A methionine on a loop of the target, a DUF6966 domain-containing protein from Actinomycetes, is touched by both chains of the antibody Fv studied here. Glycines flank it, and nearby helices add arginines, a tryptophan and an aspartate to the site.

Target: MKPEDVRDDVARLAELLGEAVTLLERYGETRWASLLSASKRELLAGDAHGLLRLQNAFGGMGSLNDLLIMEANGHPVQRDDERNVNERLTALRSEISQLARKPSFDA

Starting Fv: VH: EVQLVESGGGLVKPGGSLKLSCTASGFTVSNYPMSWVRQTPEKRLEWVAFIRVQPNEKYYPDTVKGRFTISRDNAENTLYLQMSSLKSEDTAIYYCARVYKQYYDYWGLGTTLTVSS VL: DIQMTQSPSSLSASLGGRVTITCKASQDIEDNVAWYQHKPGKGPRLLIHYASTLQPGIPSRFSGSGSGRDYSFSISNLEPEDVATYYCLQQIKNGSFGAGTKLELK

Backbone model:
């Protein structure tokens, strides 16, 4: 994998993390948002902790992969909006996870 | 008030099978990841089954994979653990636990499985 | 898999005293540690999550601290009701518990 391909992947990953942080903050998930924001900052600085932090956010039980944004869970979301919000969250998680697993990011 | 009530424990011979139940009240079981955690006679705690909100996302440690199956019945608000090919080392108190974020926030009182000849 | 090494395995302390229990993770767990109290015949009770955040209704004499791989849990002003076994838990990856610490009063 060429160095410029790694830079493009880092830039795309940072963009997706920014979108995820915005969504998580909007719906009251400030701890997850703070964790992903730190990951984004570390990735852009070339700090290996950025990728490790991100991988840890998606791997465990009750991790970001298990999050549902729901009024029933206390999130500030209207019931009619839950499906759309969670579909967007799932799309973001999927692409972030796929990029974070690329061999160029092997941590 | 959130409550989890396990049932179905008992005495089983090695190689036998048993199904545990966990009835939830005060929340909808399909909105949370759920787990079975056991306490061994040595007082160690270990998870043995985990189901995400999506029903096809089920996980097990290698020690029980292929022998244990977690499932849920959303109409009955109930979680299950089907256990087969039981071994003496499966002897434990089995707890149903709700996963919220990255910790277990509510647990039942447990149901005891004894696997003995 | 992440190993959680909990120390000590047991301790005995005086009423009104203070105890500290430690858990060391085999890798950085990003403050993803919870502490549980367990008494026979009951389910474990969550005391602290995310290293230092006290659950609602838990007395402030319980506390948690640490970062990276090294985490501590303390009880001050020990009361008879604190006789129990205490466990740490991480769930960054497949969840794992420390081996437990049995607390007794002298």
């Amino acid at each position: 994998m060429k160095p410029e391909d790694v830079r493009d992947d880092v830039a795309r990953l940072a963009e997706l993390l920014g979108e995820a942080v915005t969504l998580l903050e909007r719906y009251g998930e400030t701890r997850w948002a703070s964790l992903l924001s730190a990951s984004k900052r570390e990735l852009l600085a070339g700090d290996a902790h950025g990728l490790l932090r991100l991988q840890n956010a998606f791997g465990g039980m009750g991790s970001l992969n298990d999050l549902l944004i729901m009024e029933a869970n206390g999130h500030p979301v209207q019931r009619d909006d839950e499906r759309n919000v969670n579909e967007r969250l799932t799309a973001l998680r999927s692409e972030i996870s796929q990029l974070a697993r690329k061999p160029s990011f092997d941590a | 008030e959130v409550q989890l009530v396990e049932s179905g424990g008992g005495l089983v011979k090695p190689g036998g099978s048993l199904k545990l139940s966990c009835t939830a009240s005060g929340f909808t079981v399909s909105n949370y990841p759920m787990s079975w955690v056991r306490q061994t006679p040595e007082k160690r705690l270990e998870w043995v089954a985990f189901i995400r909100v999506q029903p096809n996302e089920k996980y097990y440690p290698d020690t029980v994979k292929g022998r244990f199956t977690i499932s849920r019945d959303n109409a009955e608000n109930t979680l299950y653990l089907q256990m087969s090919s039981l071994k003496s080392e499966d002897t434990a108190i089995y707890y149903c636990a709700r996963v919220y974020k990255q910790y277990y926030d509510y647990w039942g009182l447990g149901t005891t499985l004894t696997v003995s000849s | 898999d992440i190993q959680m090494t909990q120390s000590p395995s047991s301790l005995s302390a005086s009423l009104g005293g203070r105890v500290t229990i430690t858990c060391k993770a085999s890798q950085d767990i990003e403050d993803n540690v919870a502490w549980y109290q367990h008494k026979p015949g009951k389910g474990p009770r969550l005391l602290i999550h995310y290293a230092s955040t006290l659950q609602p209704g838990i007395p402030s004499r319980f506390s948690g601290s640490g970062s990276g791989r090294d985490y501590s849990f303390s009880i001050s002003n020990l009361e008879p009701e604190d006789v129990a076994t205490y466990y740490c838990l991480q769930q960054i990856k497949n969840g794992s518990f420390g081996a437990g610490t049995k607390l007794e009063l002298k």

All structures here are models, and every effect on binding is a prediction that no experiment has checked. Antibody residues carry H: or L: for the heavy or light chain, target residues have no prefix, and numbering is sequential along each chain. Each mutant is built on and compared with the template, the best design so far.

## L:Q91N

What follows from shortening this CDR-L3 glutamine to asparagine? The mutant ranks about level, and the template stays. Packing against M61 gives way to a hydrogen bond with its backbone, while H:Y104 gains contact with M61, possibly compensating.

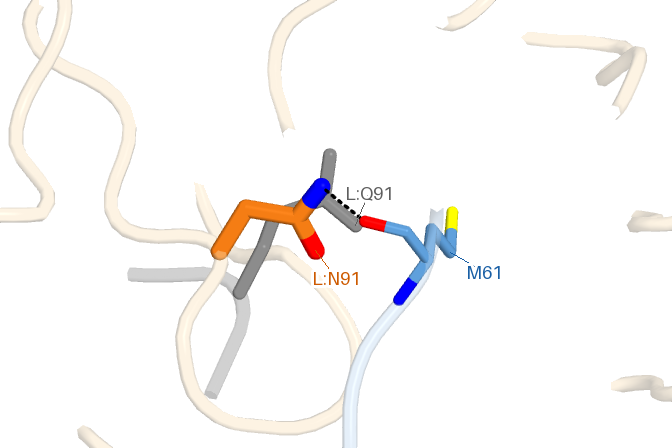
L:Q91N beside M61, with the old side chain gray, the new one orange and the target blue. Each close-up shows one of several predicted models, with close polar atoms joined by dashes; the text counts only contacts that most of the models share.

## H:Y32F and H:R52S

How do H:Y32F in CDR-H1 and H:R52S in CDR-H2 fare together? They rank lower. In the template, H:Y32 hydrogen-bonds to N73 and H:R52 forms a salt bridge with D66. The mutant cannot be placed reliably, and losing either the hydroxyl or the positive charge could be responsible.

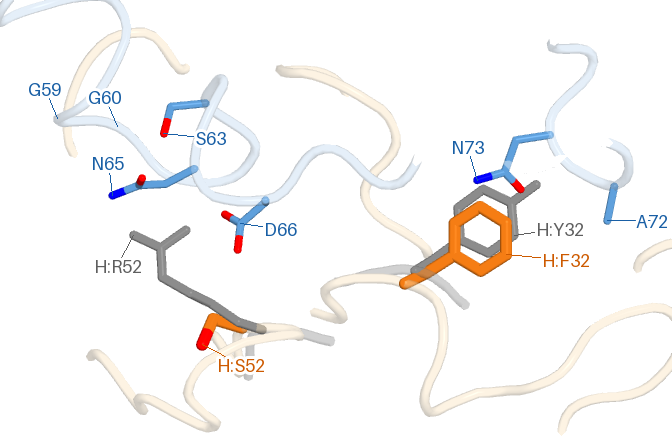
H:R52S and H:Y32F, with target residues including S63, D66 and N73.

## H:Q102E and L:Q91A

What if H:Q102E in CDR-H3 accompanies L:Q91A? The predicted effect is neutral, and neither is kept. H:E102 still lies against W32, G62 and S63, adding a backbone hydrogen bond to G62. The small L:A91 only grazes G60 and M61, and H:Y104 replaces H:W47 against the methionine.

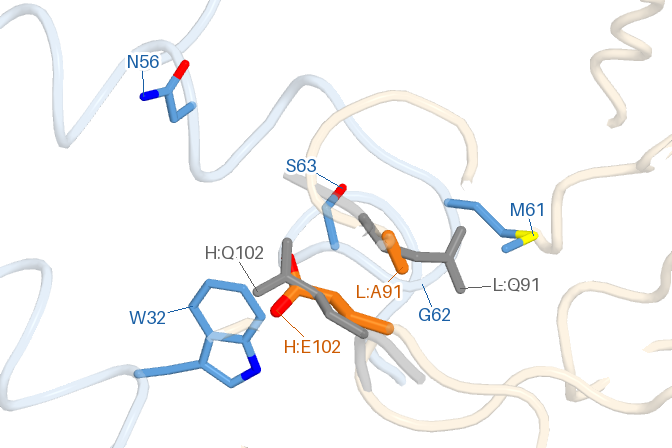
H:Q102E and L:Q91A near W32, M61, G62 and S63.

## L:E30R

What does reversing this CDR-L1 charge do? It is computed to be strongly unfavorable. The glutamate forms a salt bridge with R53, so an arginine plausibly turns attraction into repulsion, although the mutant's structure is too uncertain to show this.

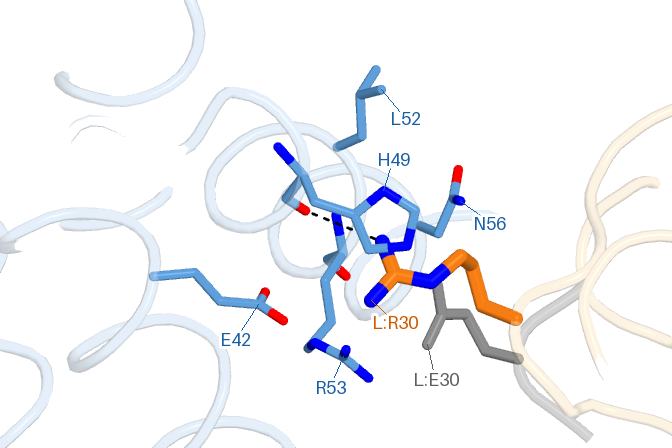
L:E30R with target residues including R53 and N56.

## L:Q91K

How does lysine do in place of L:Q91? It ranks far lower. The glutamine rests against M61, and the lysine mutant yields no dependable model. A longer, charged side chain may be hard to accommodate beside that nonpolar residue.

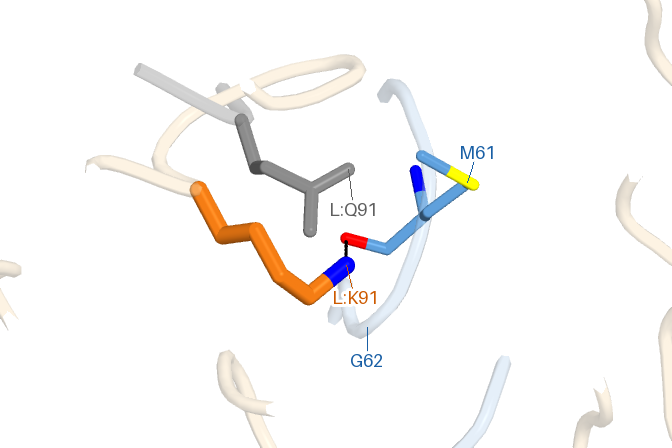
L:Q91K with M61 and G62.

## H:N31S and H:V53F

What comes of pairing H:N31S in CDR-H1 with H:V53F in CDR-H2? The predicted effect is negative. Serine keeps the asparagine's contact with M70, and phenylalanine presses against D66 and L68, where valine only brushes L68. These contacts do not explain the decline, and neither change is tested alone.

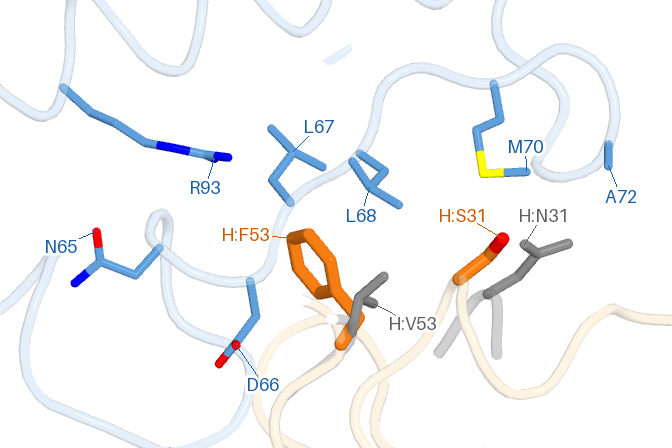
H:V53F and H:N31S near D66, L68 and M70.

## L:Y50D

Where does an aspartate in place of this CDR-L2 tyrosine rank? Lower than the template. Both side chains touch R31, and aspartate adds a salt bridge to it, but the bridge between H:K101 and E29 disappears. The new ion pair may not repay that loss and the removal of a broad aromatic surface.

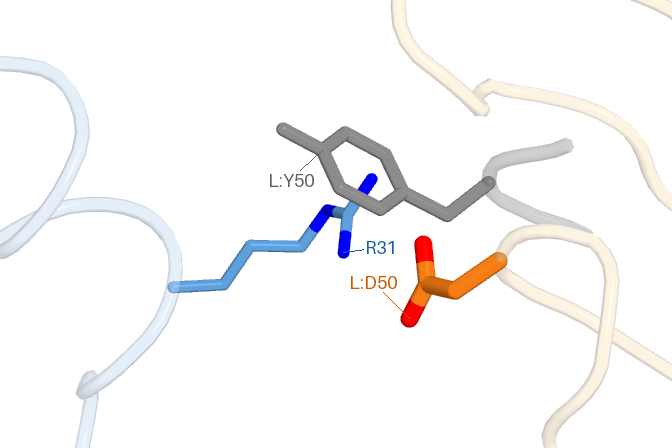
L:Y50D beside R31.

## H:P33A and H:Q102E

What happens when H:Q102E comes with H:P33A in CDR-H1? The mutant ranks higher and becomes the template. Alanine keeps the proline's contact with D66, which H:V53 now also meets. H:E102 stays against W32 and gains a salt bridge with R31 and a backbone hydrogen bond to G62. The acid seems suited to this basic neighbor, but it is never tested alone, so the credit cannot be divided.

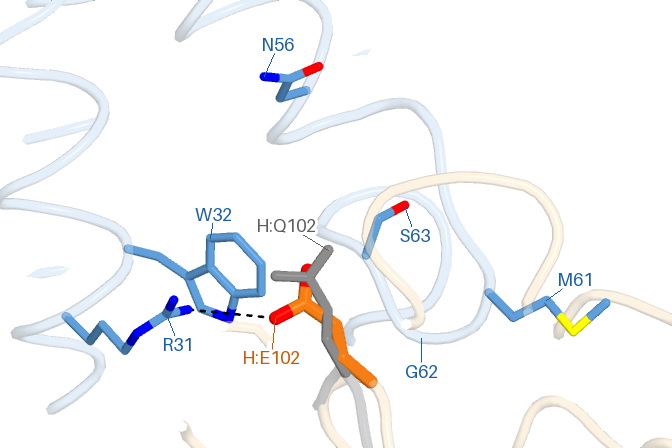
H:Q102E among R31, W32, G62 and S63.

## L:Q91T

How does the new template take threonine at L:Q91? The change is computed to be unfavorable. Threonine scarcely reaches M61, which loses H:W47 and gains H:Y104. The neutral mutant containing L:Q91A shows much the same shifts, so contacts alone do not account for this result.

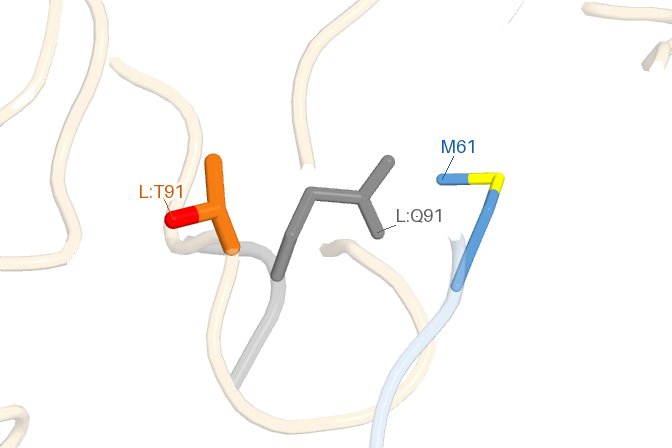
L:Q91T next to M61.

## L:N94P

What is the effect of proline at this CDR-L3 position? The predicted effect is positive, and L:N94P joins the template. The asparagine has no lasting target contact, whereas proline meets M61. H:Y104 also reaches M61, and H:R52 hydrogen-bonds to S63. Proline may help by stiffening the loop and offering a nonpolar ring to the methionine.

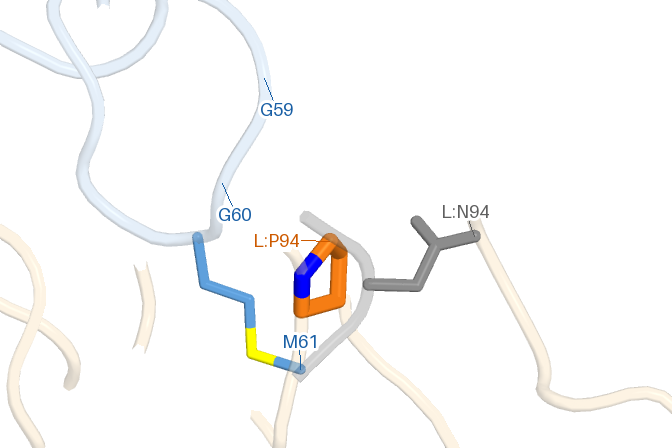
L:N94P with G59, G60 and M61.

## H:Y103R

What if this CDR-H3 tyrosine becomes arginine? The mutant ranks far higher and is carried forward. Neither side chain contacts the target consistently. Nearby H:K101, however, now settles against E29 and W32 and makes a backbone hydrogen bond with G62, suggesting an indirect benefit through the loop's shape.

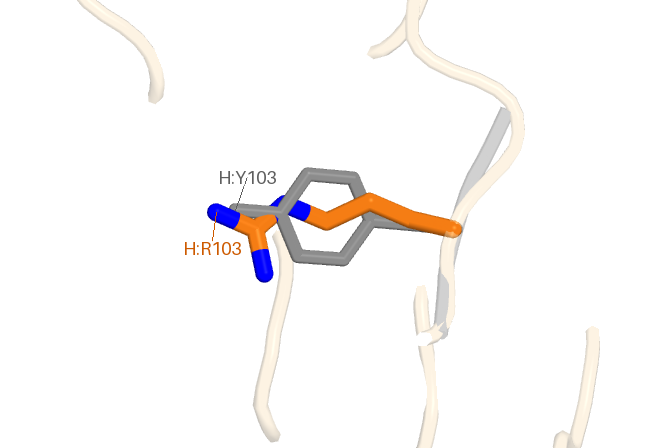
H:Y103R, with no target residue close enough to draw.

## H:N31D and H:Y100F

How do H:N31D in CDR-H1 and H:Y100F in CDR-H3 affect the ranking? It hardly moves, and the template stands. Aspartate keeps the asparagine's contacts with L68 and M70, and phenylalanine lies against N73 as tyrosine does, which suggests that the hydroxyl matters little.

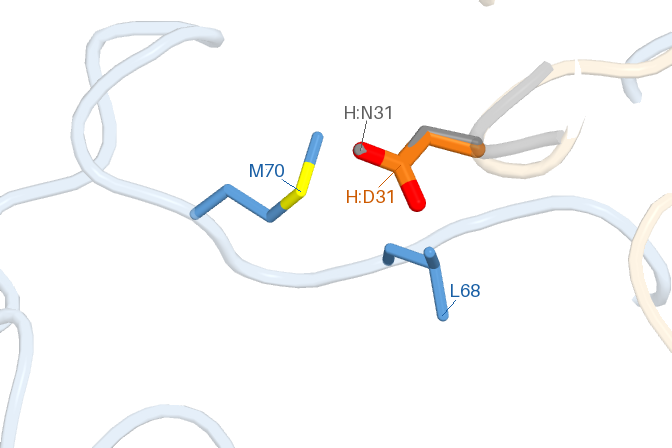
H:N31D beside L68 and M70.

## L:Q91Y

What does tyrosine do at L:Q91? Its predicted effect is strongly negative. In this template, glutamine both touches M61 and hydrogen-bonds to its backbone, while tyrosine holds no stable target contact. Elsewhere, H:R52 and L:N32 gain hydrogen bonds, but H:V53 loses L68, H:K101 its packing against E29, and L:E30 its bond to R31. The ring is probably too bulky here.

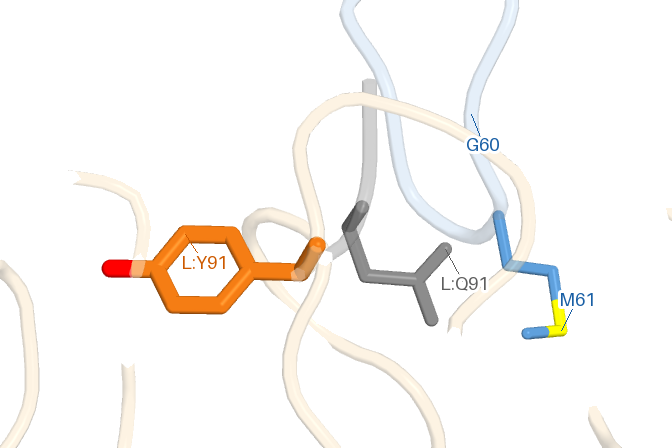
L:Q91Y with G60 and M61.

## L:N32K

How does lysine compare with this CDR-L1 asparagine? The change is computed to be roughly neutral and is not kept. Asparagine only skims R31, whereas lysine hydrogen-bonds to the N56 backbone. Meanwhile H:K101 loses its packing against E29 and its bond to G62, perhaps cancelling the gain.

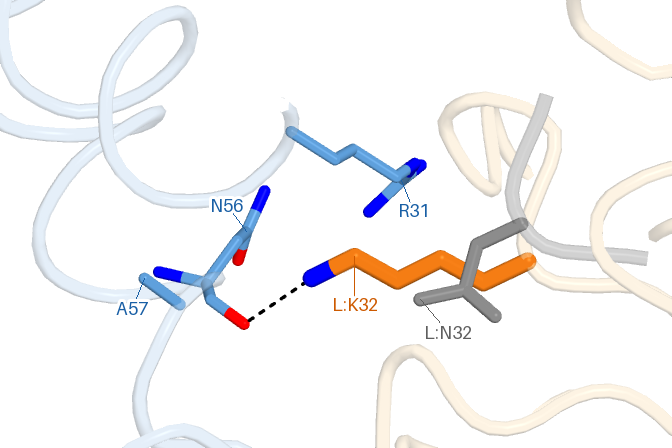
L:N32K near R31, N56 and A57.

## H:E102G and L:E30D

What results from combining H:E102G with L:E30D? The pair ranks far lower. Glycine retains the backbone bond to G62 but gives up the hydrogen bond to W32 and the packing against W32 and S63. L:D30 trades the glutamate's N56 contacts for a salt bridge with R53. H:K101 and L:Q91 also lose contacts. Uncovering W32 is a plausible cost, though either change could contribute.

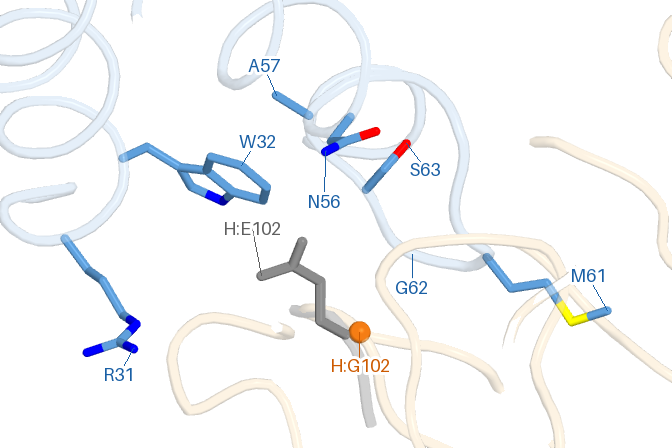
H:E102G with target residues including W32, G62 and S63.

## The final design and what the target wants

The best design carries H:P33A, H:Q102E, H:Y103R and L:N94P. It ranks far higher than the start, and its interface is predicted with confidence.

Final Fv: VH: EVQLVESGGGLVKPGGSLKLSCTASGFTVSNYAMSWVRQTPEKRLEWVAFIRVQPNEKYYPDTVKGRFTISRDNAENTLYLQMSSLKSEDTAIYYCARVYKERYDYWGLGTTLTVSS VL: DIQMTQSPSSLSASLGGRVTITCKASQDIEDNVAWYQHKPGKGPRLLIHYASTLQPGIPSRFSGSGSGRDYSFSISNLEPEDVATYYCLQQIKPGSFGAGTKLELK

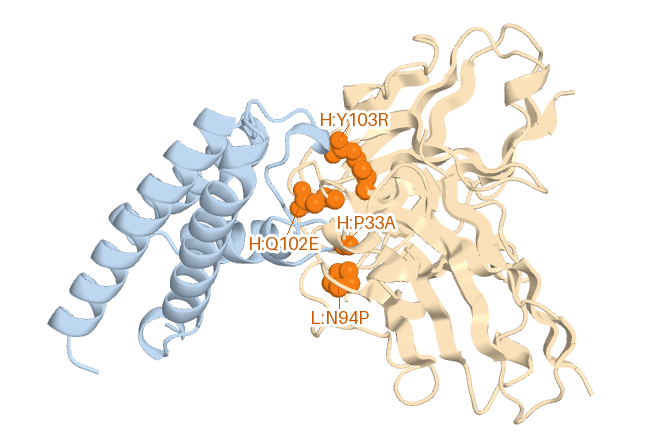
The final complex, with the target pale blue, the Fv pale orange and the changed side chains as orange spheres.

The predictions favor enclosing M61 with aromatic and nonpolar side chains, here H:W47, H:F50, H:V99 and H:Y104, plus a modest, uncharged one at L:Q91. Asparagine is tolerated there, as is alanine alongside H:Q102E, but threonine and especially lysine and tyrosine are disfavored. The flanking G60 and G62 take backbone hydrogen bonds from L:I92 and CDR-H3, respectively.

Around this center, the models favor positive side chains facing the target's acids, H:R52 at D66 and H:K101 at E29. They place glutamates against W32 (H:E102) and N56 (L:E30), and tyrosines against N73 (H:Y32) and R31 (L:Y50). L:P94 and H:R103 are favored despite lacking steady target contact in the final model, perhaps because they shape their loops.

The predictions argue against arginine at L:E30, aspartate at L:Y50, and the paired changes that remove H:R52, strip H:E102 or enlarge H:V53. A new salt bridge does not ensure better predicted binding when other contacts are lost with it.